Student: The target is a GNAT family acetyltransferase from Bacillota: MNIQQWNTSLLAHESFVAVEGNKIVGFGDIDKTGYLDRLYVHKDAQGKGIATALCEKLENAVATTEIVTHASITAKPFFEKRGYVMLKEQQVFRKGIALTNYIMEKKK

The starting nanobody, numbered sequentially along its chain, is: DVQLQESGGGLVQAGGSLRLSCAASGSVDNFFMMGWWRQAPGKEREFVARIVVLDSTALADSVKGRFTISIDSAENTLALQMNRLKPEDTAVYYCFAKDDDEYWGQGTQVTVSS

Co-folded model of the target and the binder:
Amino acid sequence: MNIQQWNTSLLAHESFVAVEGNKIVGFGDIDKTGYLDRLYVHKDAQGKGIATALCEKLENAVATTEIVTHASITAKPFFEKRGYVMLKEQQVFRKGIALTNYIMEKKK
Amino acid sequence: DVQLQESGGGLVQAGGSLRLSCAASGSVDNFFMMGWWRQAPGKEREFVARIVVLDSTALADSVKGRFTISIDSAENTLALQMNRLKPEDTAVYYCFAKDDDEYWGQGTQVTVSS
Repeated sequence: MNIQQWNTSLLAHESFVAVEGNKIVGFGDIDKTGYLDRLYVHKDAQGKGIATALCEKLENAVATTEIVTHASITAKPFFEKRGYVMLKEQQVFRKGIALTNYIMEKKK
Repeated sequence: DVQLQESGGGLVQAGGSLRLSCAASGSVDNFFMMGWWRQAPGKEREFVARIVVLDSTALADSVKGRFTISIDSAENTLALQMNRLKPEDTAVYYCFAKDDDEYWGQGTQVTVSS
């Protein structure tokens, strides 16, 4: 772990959690560059609009007009519904396997 | 590991221009994102500009219309063109780059005199 990168990453992010009762069921973060880095919803809580609610908070937490993210094939339709457009399809290699992801952007 | 080195800082009168460059030890095309942050004395480091692809840039509101960010693949550098500089632009300017990890340069001083 690079100590310099850890401190910068921690200081640069705005984070939100979604809670049902006392249980965290979703999480997202965005940095000041307008990069939506993580969006996670527990499998047992999917289909309840949690990802939408987190994205509303994340997108409103930064001043940039442009929001960018990486989307998996599975997540791409969700981001398209929210007004993101694909900028680039790319392949990343993990343990010798090519995985497709998409750089996507929303202009607020 | 990735090494980032800024250059092009200096002293300039208000209204003037500077061009900052950031040289990377690897190819600049290998990063998902590159950008610039700055830090004035006594203040927190603040976002200035980032570039993801040639036509996907974001700039802080305080520098929109005055600064331009670009990648020069032939020179293997990230650049920040700073025009119509103001005293409040005085800061140490840091290059950053991101793939799975985040990398930072050592910074270059920009001083804008009135």

Tutor: Nothing here has been measured; all structures and effects on binding are a model's predictions.

Student: The binder's Tyr103, in CDR3, has no steady contact with the target. True or false: Y103V changes binding very little.

Tutor: True, as predicted, so the starting design remains the parent. Valine makes no steady contact either, which probably explains the indifference, although the binder's Val52 loses touch with the target's Ile103.

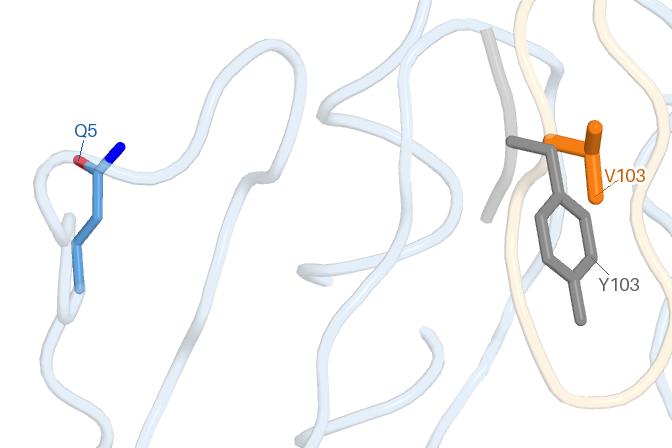
Y103V near target Gln5, with the old side chain gray, the new one orange and target residues blue. In every panel, a dashed line is a polar contact in that particular model; the text goes by what most predictions agree on, which may be fewer bonds.

Student: Phe32 in CDR1 rests against the target's Tyr35, His70 and Ile103, and Lys98 in CDR3 also lies on that Tyr35. Is F32V/K98L worth making for tighter binding?

Tutor: No, it is predicted to bind far worse, and the parent stays. The model cannot place this design confidently. Valine may be too small to cover the aromatic patch, but the two swaps came together, so neither can be singled out.

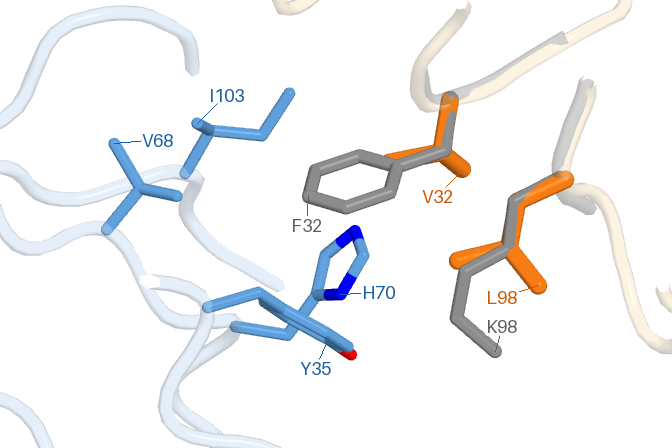
F32V/K98L overlaid on the parent's pose, with target Tyr35, Val68, His70 and Ile103.

Student: Arg50 in CDR2 hydrogen-bonds to the backbone of target Thr33 and Glu66, and presses against Thr33 and Val68. Does R50T hurt or help?

Tutor: It helps predicted binding and becomes the parent. Thr50 lies against Glu66, and the pose shifts. The binder's Phe32 and Met33 gain target Val68 while giving up Ile103 and Tyr35, respectively. In the framework, Trp37 gains target Thr64 and Phe47 leaves Thr33. Removing the long arginine may let hydrophobic side chains settle onto Val68, outweighing the lost hydrogen bonds.

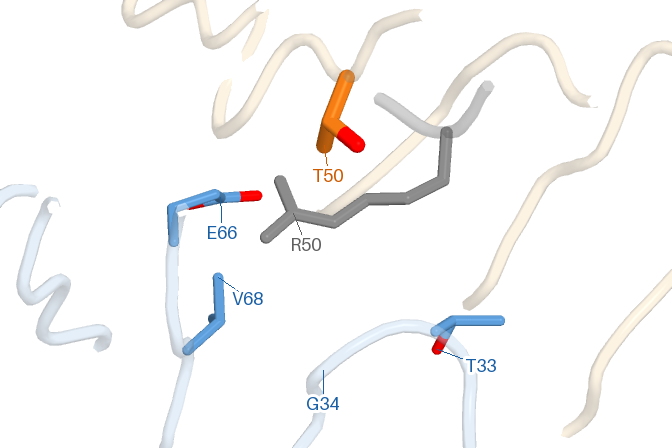
R50T with target Thr33, Gly34, Glu66 and Val68.

Student: The binder's Phe32 now touches target Tyr35, Val68 and His70. How does F32W compare with the parent in affinity?

Tutor: It falls far short in the prediction and is dropped. No reliable pose emerges, so there are no contacts to explain why. Perhaps the larger ring is hard to accommodate in this parent.

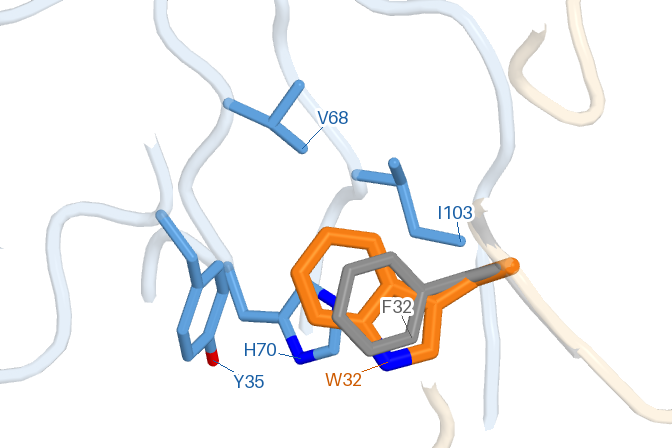
F32W overlaid on the parent's pose, with target Tyr35, Val68, His70 and Ile103.

Student: Ser56 in CDR2 touches target Leu87 and hydrogen-bonds to Glu105, while Phe96 in CDR3 sits on target Thr33. What is the verdict on S56Y/F96Y: tighter, looser or the same?

Tutor: Much looser, by the model, so we keep the parent. The binder's placement becomes uncertain. Tyrosine could crowd the serine's site, or the extra hydroxyl at 96 could be unwelcome; this pair cannot tell us which.

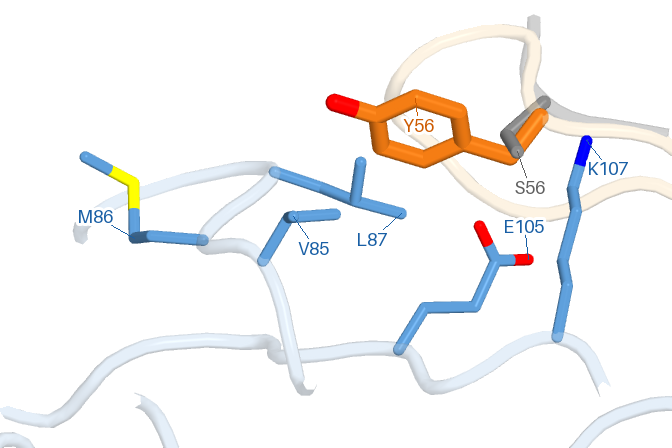
S56Y overlaid on the parent's pose, with target Val85, Met86, Leu87, Glu105 and Lys107.

Student: Val53 in CDR2 nestles against the target's Leu87, Lys88 and Ile103. Will V53M let the binder engage more strongly?

Tutor: No, much less strongly in the prediction, and the swap is discarded. Methionine reaches the same three residues, but the binder's Ser56 loses Leu87. That hardly explains so large a drop, though compact, branched valine may seat the loop better than a long, flexible chain.

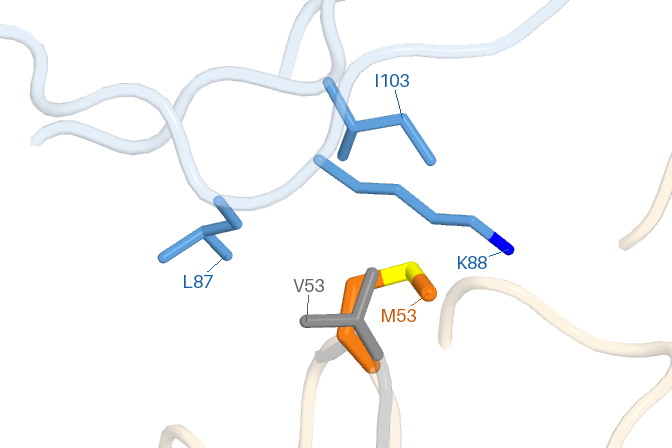
V53M with target Leu87, Lys88 and Ile103.

Student: The binder's Phe32 still meets target Tyr35, Val68 and His70, and Leu54 in CDR2 has no lasting contact. True or false: F32W/L54Q changes binding very little.

Tutor: False; predicted binding improves, and this is the new parent. Trp32 keeps those three partners and adds Ile103, while Gln54 only grazes target Leu87. The binder's Lys98 moves from Tyr35 to lie against and hydrogen-bond to target Thr33. Its Met33 leaves that threonine, and its Thr50 eases away from Glu66.

F32W alone scored so differently in the same parent that Gln54 seems to matter, perhaps by influencing how CDR2 sits. The contacts don't show how, and no design tests L54Q by itself.

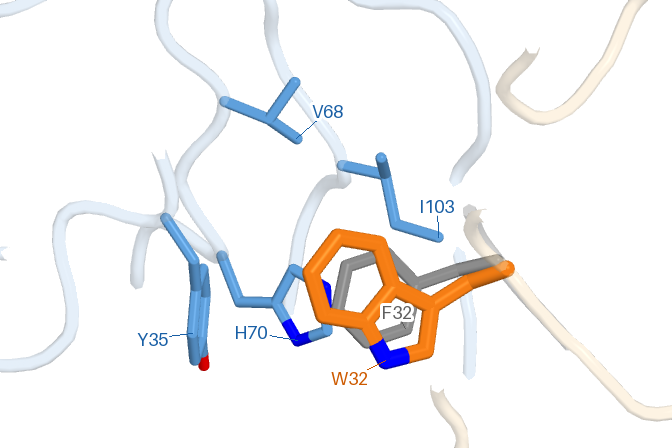
F32W, from the F32W/L54Q design, with target Tyr35, Val68, His70 and Ile103.

Student: Asp100 in CDR3 has no steady target contact in this parent. Is D100Q worth synthesizing?

Tutor: Probably not; computed binding looks about the same, and the parent stands. Glutamine finds no partner either. In the starting design Asp100 formed a salt bridge with target Arg94, but with that already gone, its charge presumably matters little.

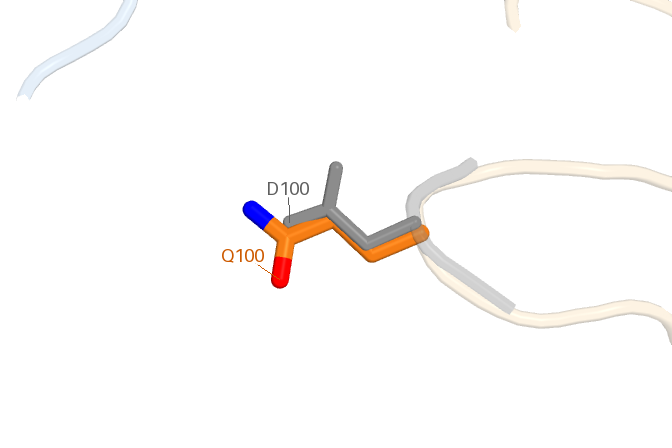
D100Q, with no target residue close enough to be drawn.

Student: In CDR2, Ala58 touches target Glu66, and the backbone of Leu59 hydrogen-bonds to target Thr65. Does A58M/L59A hurt or help?

Tutor: It hurts badly in the prediction, so neither swap is kept. The model settles on no convincing arrangement. A backbone bond needs the chains close together, and methionine at 58 might push them apart, but losing the leucine could also contribute.

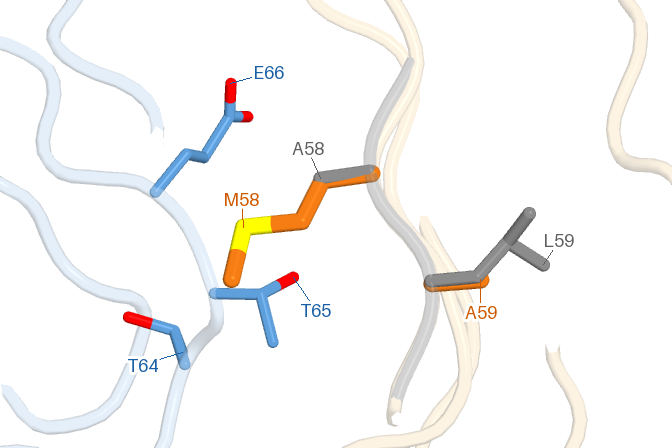
A58M/L59A overlaid on the parent's pose, with target Thr64, Thr65 and Glu66.

Student: The binder's Thr50 now just brushes target Glu66. How does T50R compare with the parent?

Tutor: It falls short in predicted affinity, so threonine stays. Arg50 again lies on target Thr33 and hydrogen-bonds to its backbone, and the pose shifts. The binder's Met33 and Phe47 return to that threonine, with Phe47 also trading target Thr65 for Lys32. Both Trp32 and Met33 lose target Val68. This mirrors R50T, supporting the idea that arginine keeps CDR1 off Val68.

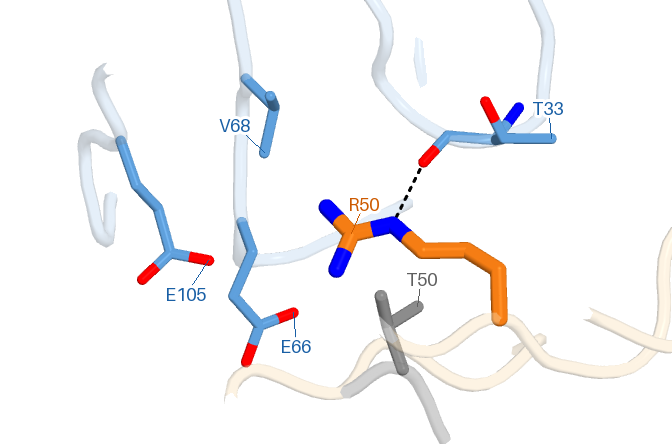
T50R with target Thr33, Glu66, Val68 and Glu105.

Student: The binder's Trp32 spans target Tyr35, Val68, His70 and Ile103. Is W32Y tighter, looser or the same?

Tutor: Looser, as modelled, and the parent is unchanged. Tyrosine holds only Tyr35 and His70, and the binder's Lys98 no longer lies against target Thr33. The two partners lost at position 32 are both aliphatic, so the polar hydroxyl may suit that side of the patch poorly.

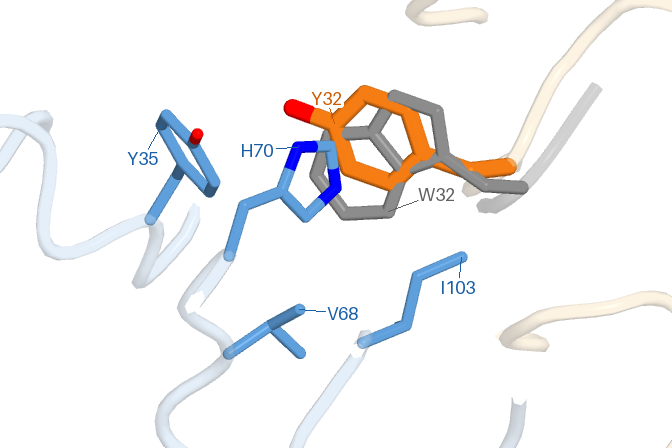
W32Y with target Tyr35, Val68, His70 and Ile103.

Student: Asp55 in CDR2 makes no consistent contact with the target. Will D55R strengthen binding?

Tutor: Yes, it is expected to bind more strongly, and it becomes the parent. Arg55 hydrogen-bonds to the backbone of target Leu87. Its long side chain can reach and donate a hydrogen bond where aspartate cannot, which plausibly adds an anchor beside the contacts of the binder's Val53.

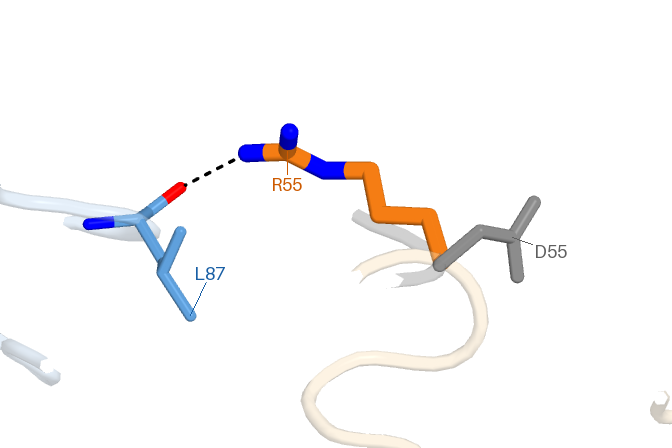
D55R with target Leu87.

Student: The binder's Leu59 hydrogen-bonds through its backbone to target Thr65. True or false: L59M changes binding very little.

Tutor: True in the prediction, so leucine is retained. Met59 makes the same bond. Because the contact uses the main chain, a side chain of similar size and character probably serves equally well.

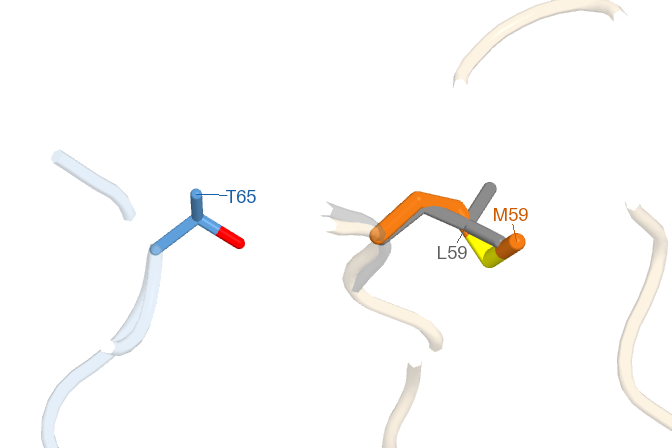
L59M with target Thr65.

Student: Met33 in CDR1 rests on target Val68. Is M33F worth making?

Tutor: No, predicted binding is far worse, and we stay with the parent. No trustworthy pose is found. Methionine can bend to fit a tight space, whereas a rigid ring may force the surfaces apart.

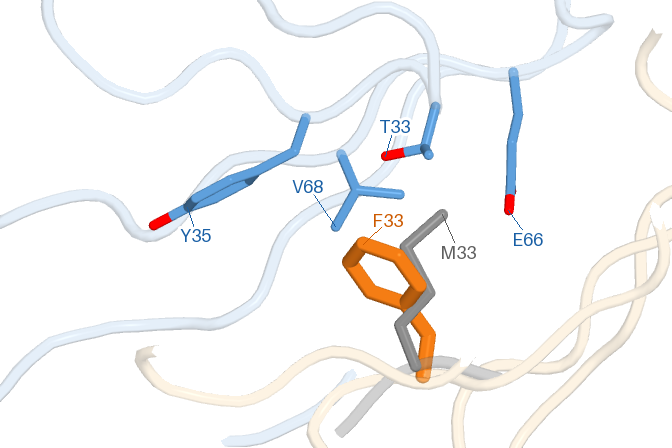
M33F overlaid on the parent's pose, with target Thr33, Tyr35, Glu66 and Val68.

Student: The binder's Trp32 still covers target Tyr35, Val68, His70 and Ile103. Does W32F hurt or help?

Tutor: Neither, according to the model, so tryptophan stays. Phenylalanine keeps all but Ile103. The binder's Lys98 loses its hold on target Thr33, but its Met33 gains that residue, Trp37 gains Thr64 and Thr50 gains Glu66. These changes may offset each other, and they suggest that tryptophan's extra reach is not essential.

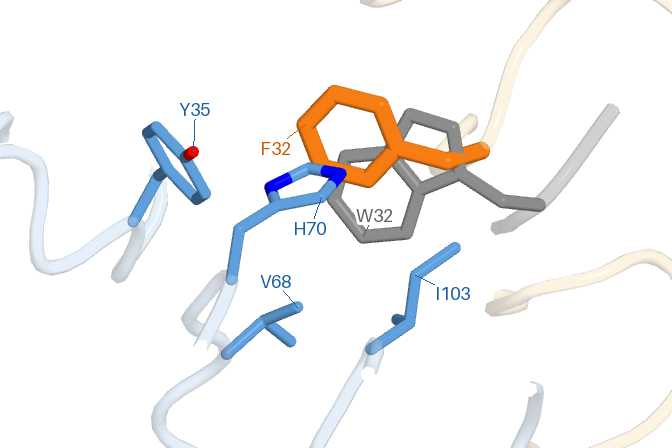
W32F with target Tyr35, Val68, His70 and Ile103.

Student: With Trp32 on those same four target residues, how does W32H compare with the parent?

Tutor: Its predicted affinity falls far short, and it is not adopted. The model gives no dependable pose. Histidine is smaller and more polar, so it probably covers this largely hydrophobic patch poorly, in keeping with the tyrosine result.

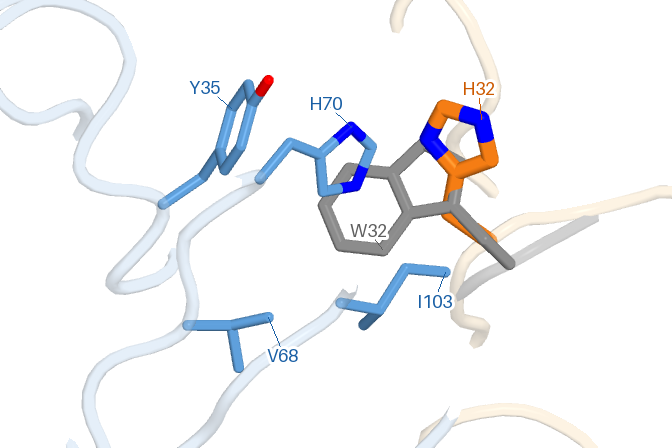
W32H overlaid on the parent's pose, with target Tyr35, Val68, His70 and Ile103.

Student: Which design comes out best overall?

Tutor: The one carrying F32W/R50T/L54Q/D55R, which has a confidently modelled interface and is predicted to bind far better than the start: DVQLQESGGGLVQAGGSLRLSCAASGSVDNFWMMGWWRQAPGKEREFVATIVVQRSTALADSVKGRFTISIDSAENTLALQMNRLKPEDTAVYYCFAKDDDEYWGQGTQVTVSS

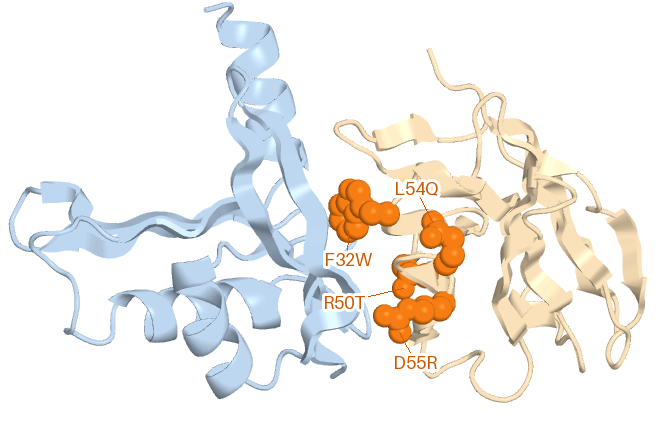
The whole final complex, with the target pale blue, the binder pale orange and side chains that differ from the start as orange spheres.

Student: So what does this target want from a binder?

Tutor: The predictions favor a large, hydrophobic aromatic at binder position 32, over target Tyr35, Val68 and His70. Phenylalanine and tryptophan do about equally well in the final background, though tryptophan succeeds only alongside Gln54. Flexible Met33 suits target Val68, and a small threonine at 50 seems to let both CDR1 residues reach it.

In CDR2, they favor compact Val53 against target Leu87, Lys88 and Ile103, and Arg55 reaching the Leu87 backbone. Binder Ser56 bonds to target Glu105, Ala58 touches Glu66, and the backbones of Thr57 and Leu59 bond to Lys107 and Thr65. In CDR3, Phe96 and Lys98 hold target Thr33, and Lys98 also forms a salt bridge with Asp31. The swaps tried at binder positions 100 and 103, and methionine at 59, make little predicted difference.

The predictions argue against tyrosine or histidine at 32, phenylalanine at 33, arginine at 50 and methionine at 53. Added bulk at 56 or 58 also looks risky, although each was tested only with a second swap.